Designing a minibinder against a DinB family protein

The target is a DinB family protein from Bacillaceae.

Target sequence: MNVIKQFGLIAAYLEELKIVENDELFFKPIGLGKWSSAAIVAHLYFWDQYIQNDRLPLMLKLDSLPRGEVDVQEINNEAETFAHSGFSKNELIDKFISNRRNLIEVLGIVDLQKGFSIGEHNFTIEKYFEGMVEHDAHHMKQIKAIIN

Starting binder: NILKEALLDIIYDIFGEDDFGFLGVGAKSDDDFDLALSLLAAFEDDDEESEERQEKFLAAAEKVKNSNLSKKEKRKALKKAYKKYMAQ

Backbone model:
Amino acid sequence: MNVIKQFGLIAAYLEELKIVENDELFFKPIGLGKWSSAAIVAHLYFWDQYIQNDRLPLMLKLDSLPRGEVDVQEINNEAETFAHSGFSKNELIDKFISNRRNLIEVLGIVDLQKGFSIGEHNFTIEKYFEGMVEHDAHHMKQIKAIIN
Amino acid sequence: NILKEALLDIIYDIFGEDDFGFLGVGAKSDDDFDLALSLLAAFEDDDEESEERQEKFLAAAEKVKNSNLSKKEKRKALKKAYKKYMAQ
């Protein structure tokens, strides 16, 4: 399965989740001291936006990228606050899906074999997004363990 | 595969909410970035000898994860485990 198709899998799962009556569970932490499913979806939404806006243009333009010097904890905290700020489950899921589909459209028109390095490590855009697919799978497993 | 999934779970737990350090985002240390990528590369090998080393590393990493060490100390201990079992 190509990386673009794999990158759509969590959006398809969350689309199915919209029709399940589980809003209360969706907003509960998935475990002691852990994010809720809502916070996980917002986390994915915020990081998709960061990658699309701040990293992907550099990958297309440059052969060598600097490391991203963003405050990861601040972005994650902002995403958690966003998730619990009054959105319904379906509103939050729709925001993520809409933005993810836009990013997938962009990936459909860029050169996935375009190479670049970060430090001493070599990537293609395809390999980089394979890493994001693994990150998706990690979080999808967390949500499924609670909600199914 | 199952071993790589276990590796990712440990990485996310020990590095905390720094989900993208291994993709070159937010990492404050070249050592942490290099360690995460070296581990992911080492876990792509699926031959019998590689999987034996991966299993030994994961056992050591699980002890580090469950320890009372700080996150910085856990990352340092994980680097030692990598050198012992993976960077032969």
């Amino acid at each position: 399965m190509n990386v673009i198709k794999q990158f759509g899998l969590i959006a398809a799962y969350l689309e199915e989740l919209k029709i399940v009556e589980n809003d209360e569970l969706f907003f509960k932490p998935i475990g002691l001291g852990k994010w809720s499913s809502a916070a996980i979806v917002a986390h994915l939404y915020f990081w998709d936006q960061y990658i699309q806006n701040d990293r992907l243009p550099l990958m297309l333009k440059l052969d060598s990228l600097p490391r991203g010097e963003v405050d990861v904890q601040e972005i994650n905290n902002e995403a958690e606050t966003f998730a619990h700020s009054g959105f319904s489950k379906n509103e939050l899921i729709d925001k993520f899906i809409s933005n993810r589909r836009n990013l997938i459209e962009v990936l459909g028109i860029v050169d996935l074999q375009k190479g670049f390095s970060i430090g001493e490590h070599n990537f293609t855009i395809e390999k980089y997004f394979e890493g994001m697919v693994e990150h998706d799978a990690h979080h999808m497993k967390q949500i499924k363990a609670i909600i199914n | 595969n199952i071993l790589k999934e276990a590796l990712l779970d440990i990485i996310y737990d020990i590095f905390g909410e720094d989900d993208f350090g291994f993709l070159g985002v937010g990492a404050k240390s070249d050592d942490d970035f290099d360690l995460a990528l070296s581990l992911l590369a080492a876990f792509e090998d699926d031959d019998e000898e590689s999987e034996e080393r991966q299993e030994k590393f994961l056992a050591a990493a699980e002890k580090v994860k469950n320890s009372n060490l700080s996150k910085k100390e856990k990352r340092k201990a994980l680097k030692k485990a990598y050198k012992k079992y993976m960077a032969q």

Every structure and every effect on binding described here is a computed prediction rather than a measurement.

The first mutant is K4R/I11L/Y82F. In binder helix 1, K4 forms a salt bridge with target E134, while I11 and, in helix 4, Y82 have no consistent target contact. The prediction is a gain in affinity, so this becomes the reference, the design that further changes build on. R4 keeps the bridge and also packs against E134. Binder E17 gains a hydrogen bond to target H138 and binder E44 a salt bridge to target K127, though binder F20 leaves target W47. Arginine's longer reach may help, but no single change can take the credit.

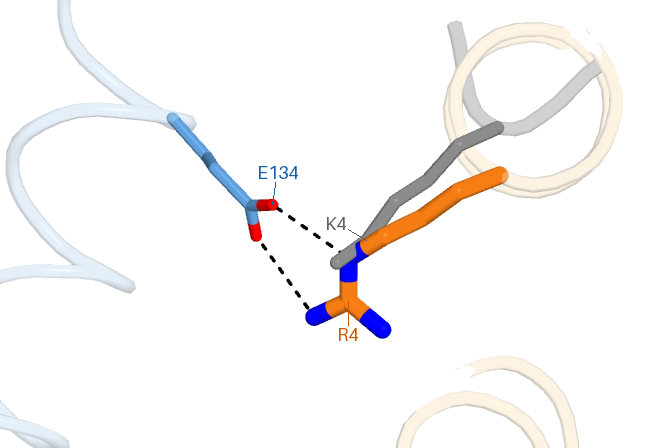
K4R beside target E134, with the old side chain gray, the new one orange and the target's residues blue. Here and below, any dashes link polar atoms that lie close in one sampled model; the discussion ignores those that don't recur across predictions.

E17A/D18T/F22I alters the binder loop after helix 1. E17 hydrogen-bonds to target H138, Q142 and, through its backbone, N76, and touches W35. D18 rests on target Q73, and F22 on target M132 and H135. Compared with the reference, this mutant shows a large predicted loss of affinity. It has no reliable bound pose. Removing E17's carboxylate is a plausible cause, though the other changes may contribute.

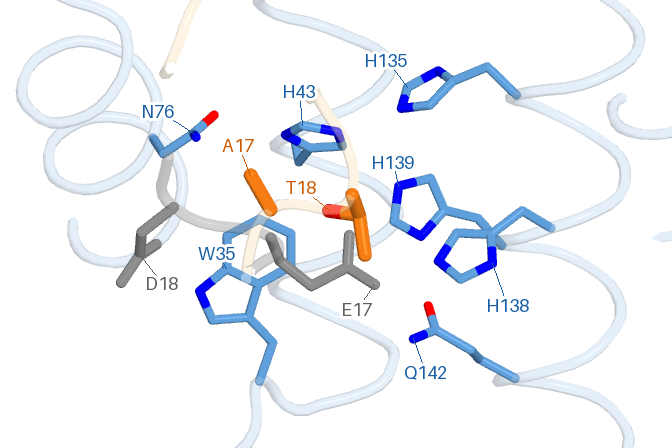
E17A and D18T overlaid on the reference pose, near target W35, N76, H138 and Q142.

R4H/D9K/D18W replaces the helix 1 salt bridges to target E134 and K141, along with the loop contact to target Q73. The modelled interaction is greatly weakened, and the binder cannot be placed with confidence. Histidine is mostly neutral, lysine could repel K141, and tryptophan adds considerable bulk, so all three are suspects.

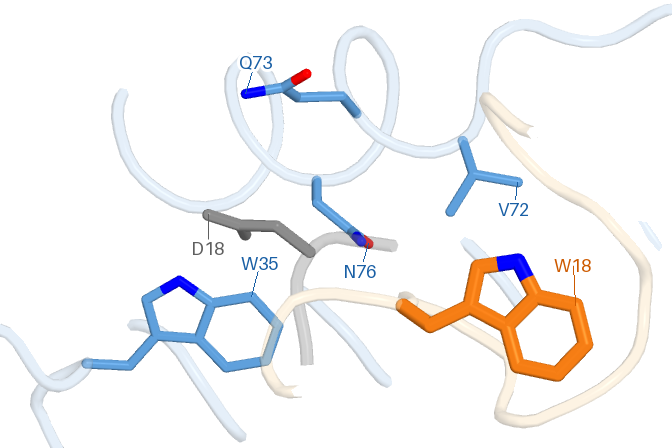
D18W overlaid on the reference pose, with target W35, V72, Q73 and N76.

F22Q changes only the loop phenylalanine lying against target M132 and H135. Predicted binding is about on par with the reference, and the change is not kept. Q22 packs against target W47 and hydrogen-bonds to H135, while binder E17 loses its backbone bond to target N76. The new polar contact may compensate for the missing ring.

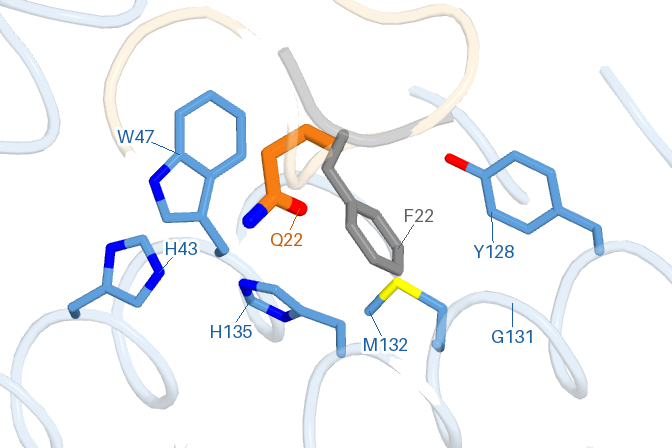
F22Q among target W47, Y128, M132 and H135.

R4E/E17M/L37A involves R4's bridge to target E134, E17's hydrogen bonds to target H138 and Q142, and the packing of L37, in helix 2, against target H121 and F123. The computed call is a large loss, with no dependable pose. Glutamate could repel E134, and methionine cannot reproduce the carboxylate's hydrogen bonds, but these effects are not separated here.

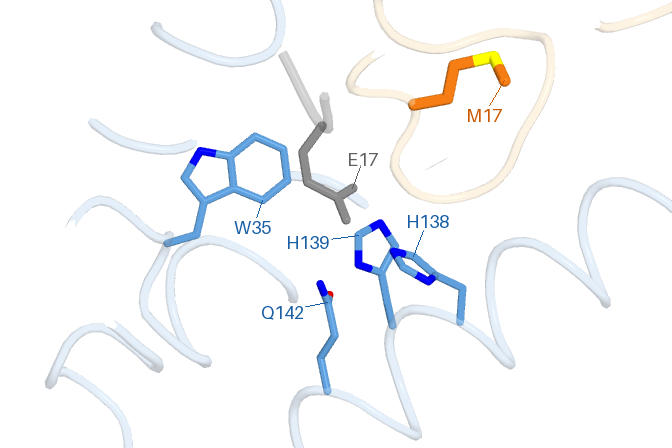
E17M overlaid on the reference pose, near target W35, H138, H139 and Q142.

S29N changes a binder loop serine with no lasting target contact. This sequence is predicted to bind about as tightly as the reference, which stays. N29 only grazes target R67. Binder F22 picks up target W47 while binder D30 loses its salt bridge to R67, possibly an even trade.

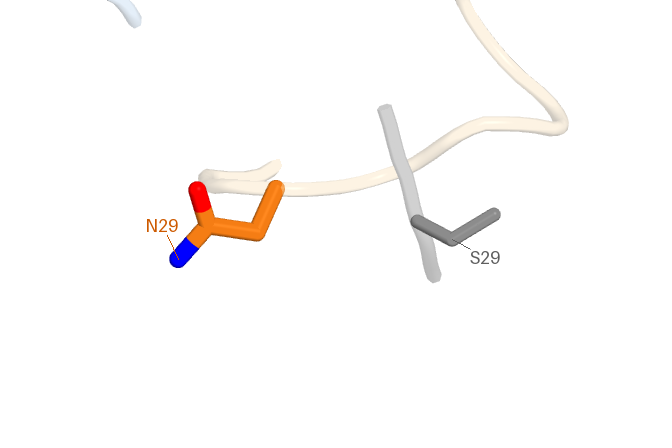
S29N with the old binder laid onto the new pose, and no target residue near enough to draw.

N1S changes the binder's first residue, which makes no regular contact with the target. The prediction is essentially unchanged affinity, and the change is dropped. Serine finds no partner either, which probably explains the indifference.

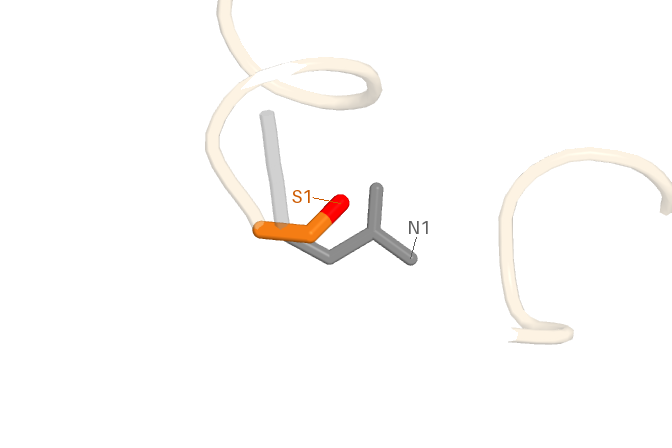
N1S, with no target residue close enough to show.

Y12H replaces the helix 1 tyrosine resting against target H135 and H138. Relative to the reference, the binder shows a predicted loss of affinity. Its placement becomes uncertain, but a reasonable inference is that the smaller, more polar ring covers those histidines less well.

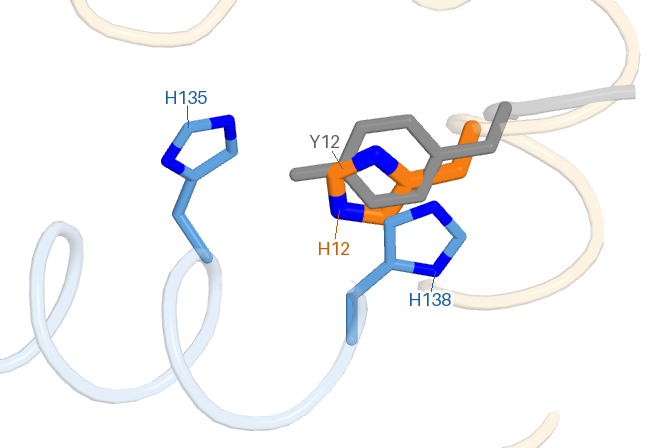
Y12H beside target H135 and H138.

E44H swaps the helix 2 glutamate that pairs with target K127. The modelled interaction is weakened, and no clear pose emerges. A largely uncharged histidine is presumably a poor substitute for an acid opposite lysine.

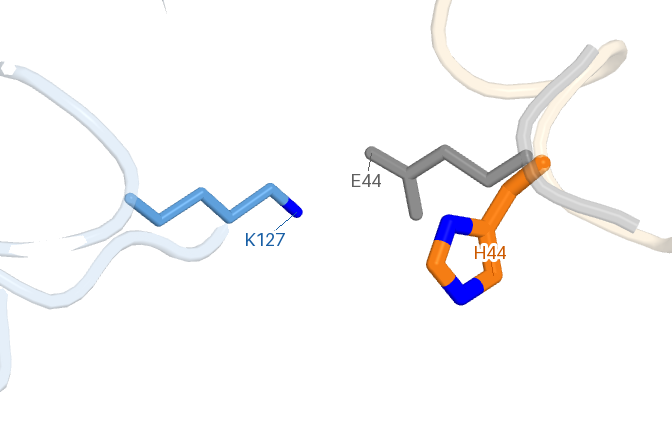
E44H overlaid on the reference pose, beside target K127.

In A27I/L37A/L39I, only L37 has steady partners beforehand, target H121 and F123. A27 lies in the binder's loop and L39 in helix 2. Binding is expected to be roughly level with the reference, so the set is not kept. I27 makes a backbone hydrogen bond to target R67, and A37 retains H121 but not F123. Binder E17 loses target W35 and N76. Gains and losses may be cancelling.

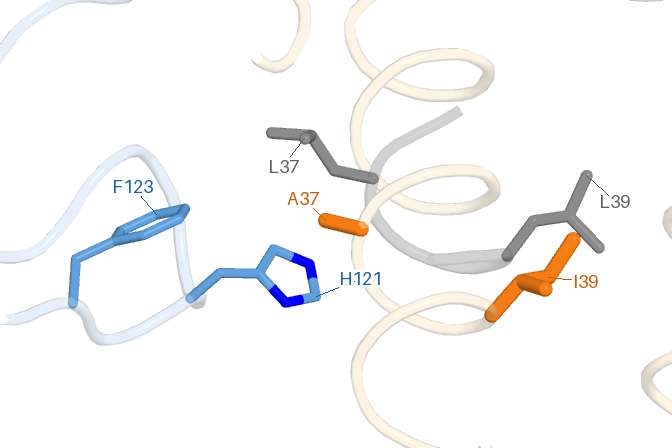
L37A and L39I, with target H121 and F123.

A27I alone changes just that loop alanine, which has no stable target contact. The computed call is a gain, and this becomes the reference. I27 again bonds to target R67 through its backbone. Binder D18 gains a hydrogen bond to target N76 and binder F22 reaches target I51, while binder E17 loses target W35 and N76, and binder L23 its backbone bond to target Y128. A beta-branched side chain may steady the loop in a useful shape. The result also suggests that L37A/L39I offset this benefit.

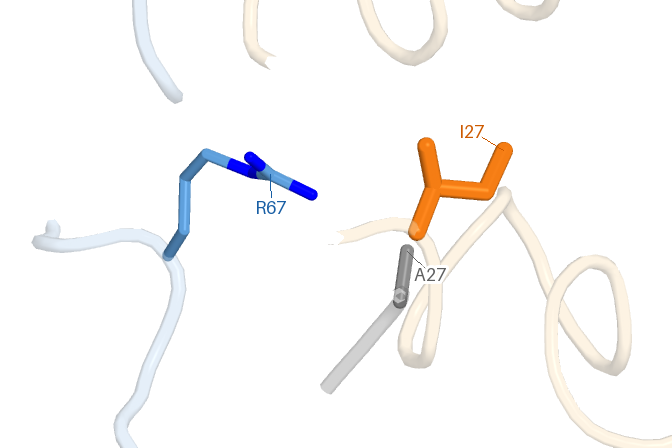
A27I beside target R67.

E44I returns to the binder glutamate bridging to target K127. This sequence is predicted to bind far more loosely, and it has no trustworthy pose. Both histidine and isoleucine remove the negative charge and both do worse, which points to the salt bridge as important.

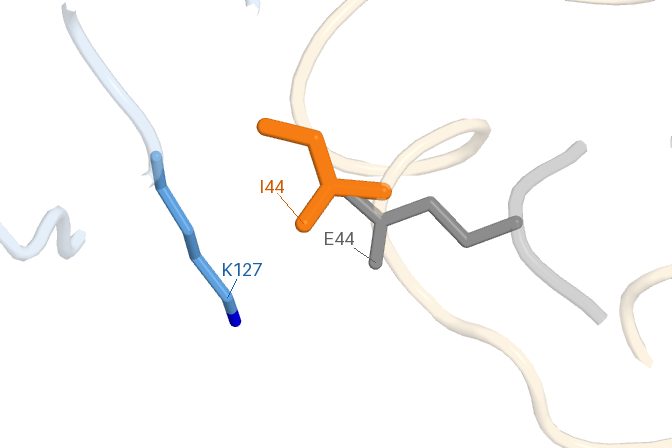
E44I beside target K127.

In L23I/K28H/L37I, the binder's loop residue L23 initially packs against target F123 and Y128, K28's backbone bonds to target R67, and L37 touches target H121. The prediction is a large loss in affinity. I23 merely brushes target E134, and the binder's D18 and I27 lose their hydrogen bonds. Yet H28 bonds to the backbone of target G68 and V70, I37 touches H121 and F123, and binder D9 and D34 gain salt bridges. These additions apparently cannot replace the original loop contacts, though the blame cannot be pinned on one change.

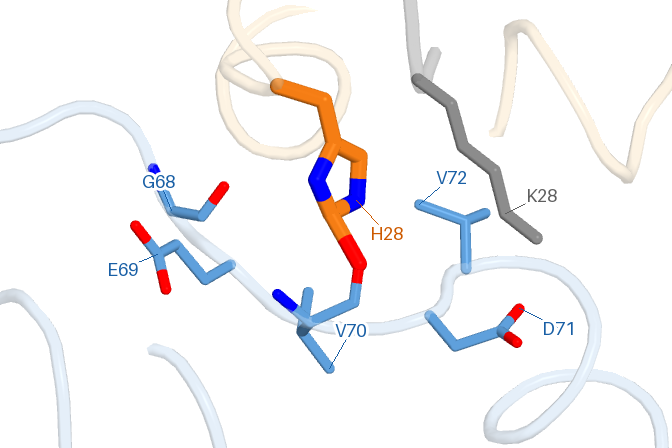
K28H near target G68, V70 and V72, with the old binder laid onto the new pose.

R4S/G24P/F33I alters the arginine paired with target E134, a loop glycine just touching target R67, and a helix 2 phenylalanine against target R67 and I118. Compared with the reference, predicted affinity falls sharply, and the bound arrangement is unresolved. Serine removes a charge, proline restricts the backbone and isoleucine removes a flat ring, any of which could matter.

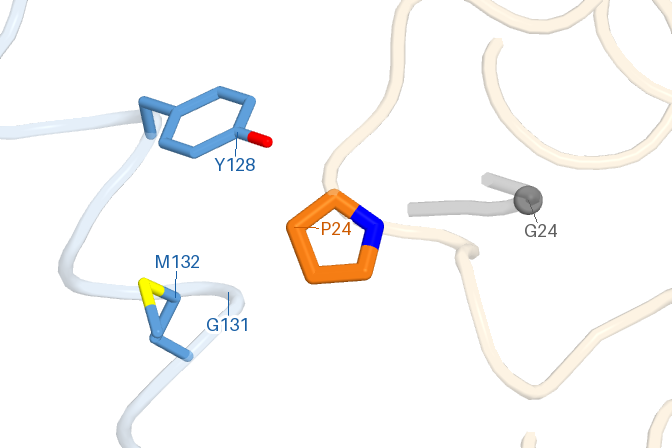
G24P overlaid on the reference pose, near target Y128, G131 and M132.

F33Y adds a hydroxyl to the binder ring that contacts target R67 and I118. The modelled interaction is greatly strengthened, and the mutant becomes the reference. Y33 packs against target R67 and H121. Binder V25 gains a backbone hydrogen bond to R67, while binder D30 loses its bridge to it. Tyrosine may suit these polar neighbors while preserving aromatic packing, although no hydrogen bond from the hydroxyl appears that would explain the size of the gain.

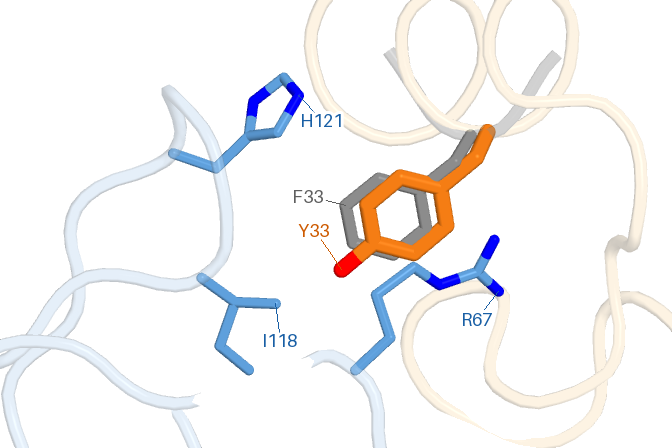
F33Y with target R67, I118 and H121.

Y12Q/D30N/L37T changes binder Y12, now against target H138, D30, which only skims target R67, and L37, against target H121 and F123. Binding is expected to be much looser than the reference, with no convincing pose. Trading ring and leucine packing for smaller polar side chains is a likely cause, consistent with Y12H.

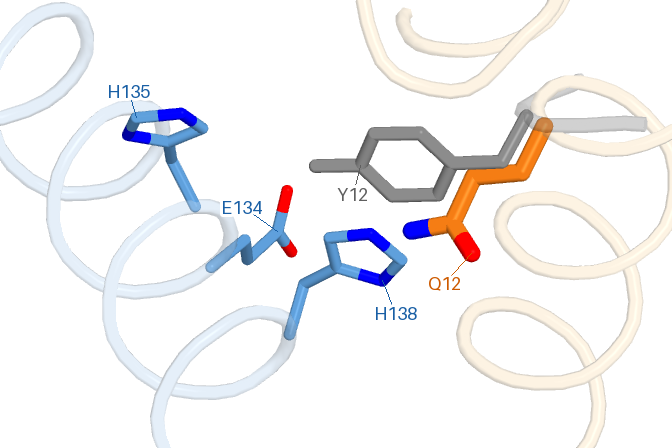
Y12Q overlaid on the reference pose, with target E134, H135 and H138.

S38D changes a helix 2 serine in marginal contact with target H121. The computed call is no real change, so the reference stands. D38 remains just as peripheral, which may be why the charge matters little. At target R67, binder D30's bridge returns and binder V25's backbone bond disappears.

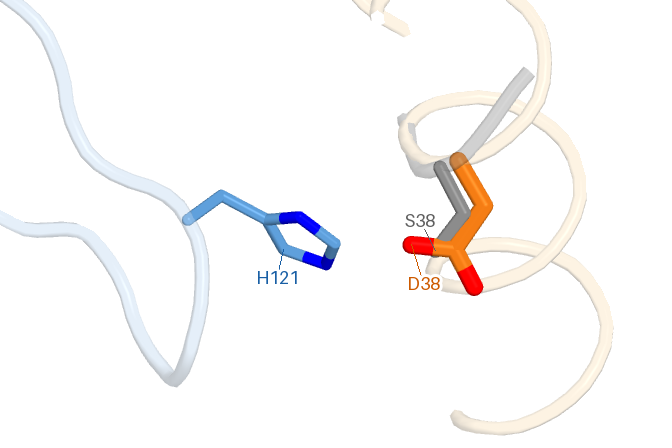
S38D beside target H121.

D18F replaces the loop aspartate that hydrogen-bonds to target N76. This sequence is predicted to bind much more loosely. F18 does pack against target V72, Q73 and N76, but the hydrogen bond is gone. Binder E17 and F22 lose packing with target H138 and Y128 respectively, and binder G24 loses a backbone bond to target R67. The bulky ring probably disturbs the loop, outweighing the contacts that binder D30 and Y33 gain.

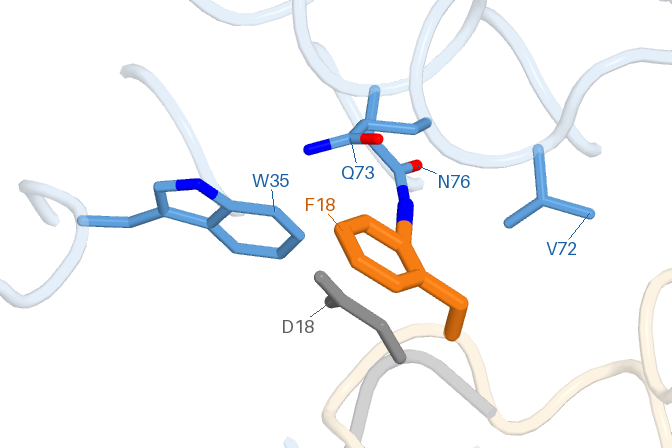
D18F among target W35, V72, Q73 and N76.

The best design overall carries K4R/I11L/A27I/F33Y/Y82F. It has a confidently modelled interface and is predicted to bind far better than the start.

Final binder: NILREALLDILYDIFGEDDFGFLGVGIKSDDDYDLALSLLAAFEDDDEESEERQEKFLAAAEKVKNSNLSKKEKRKALKKAFKKYMAQ

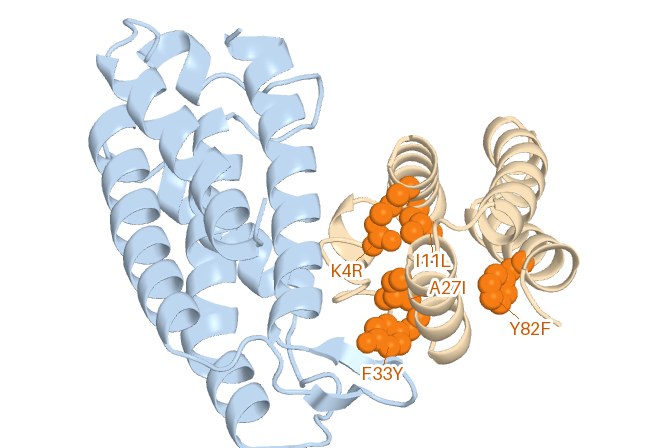
The whole final complex, with the target pale blue, the binder pale orange and side chains that differ from the start as orange spheres.

For this target, the predictions favor a binder whose first two helices and connecting loop share the interface. In helix 1, that means arginine at 4 and leucine at 8 against target E134, and tyrosine at 12 against target H138. In helix 2, they favor tyrosine at 33 against target R67 and H121, and an acid at 44 opposite target K127, both supported by single changes. Binder D34 hydrogen-bonds to H121, and L37 packs against target H121 and F123.

In the loop, the favored pattern has E17 and D18 hydrogen-bonding to target H138, Q142 and N76, with F22 and L23 covering the hydrophobic surface around target W47, I51, F123 and Y128. Glutamine is also tolerated at 22. The backbone at binder positions 24, 25 and 27 holds target R67, with isoleucine preferred over alanine at 27.

The changes tried at binder positions 1, 29 and 38 make little difference. The predictions argue against removing the charge at 44, shrinking the ring at 12 or putting a bulky aromatic at 18. They also discourage replacing the binder's R4, E17, L23 or G24, though that evidence comes only from combined changes.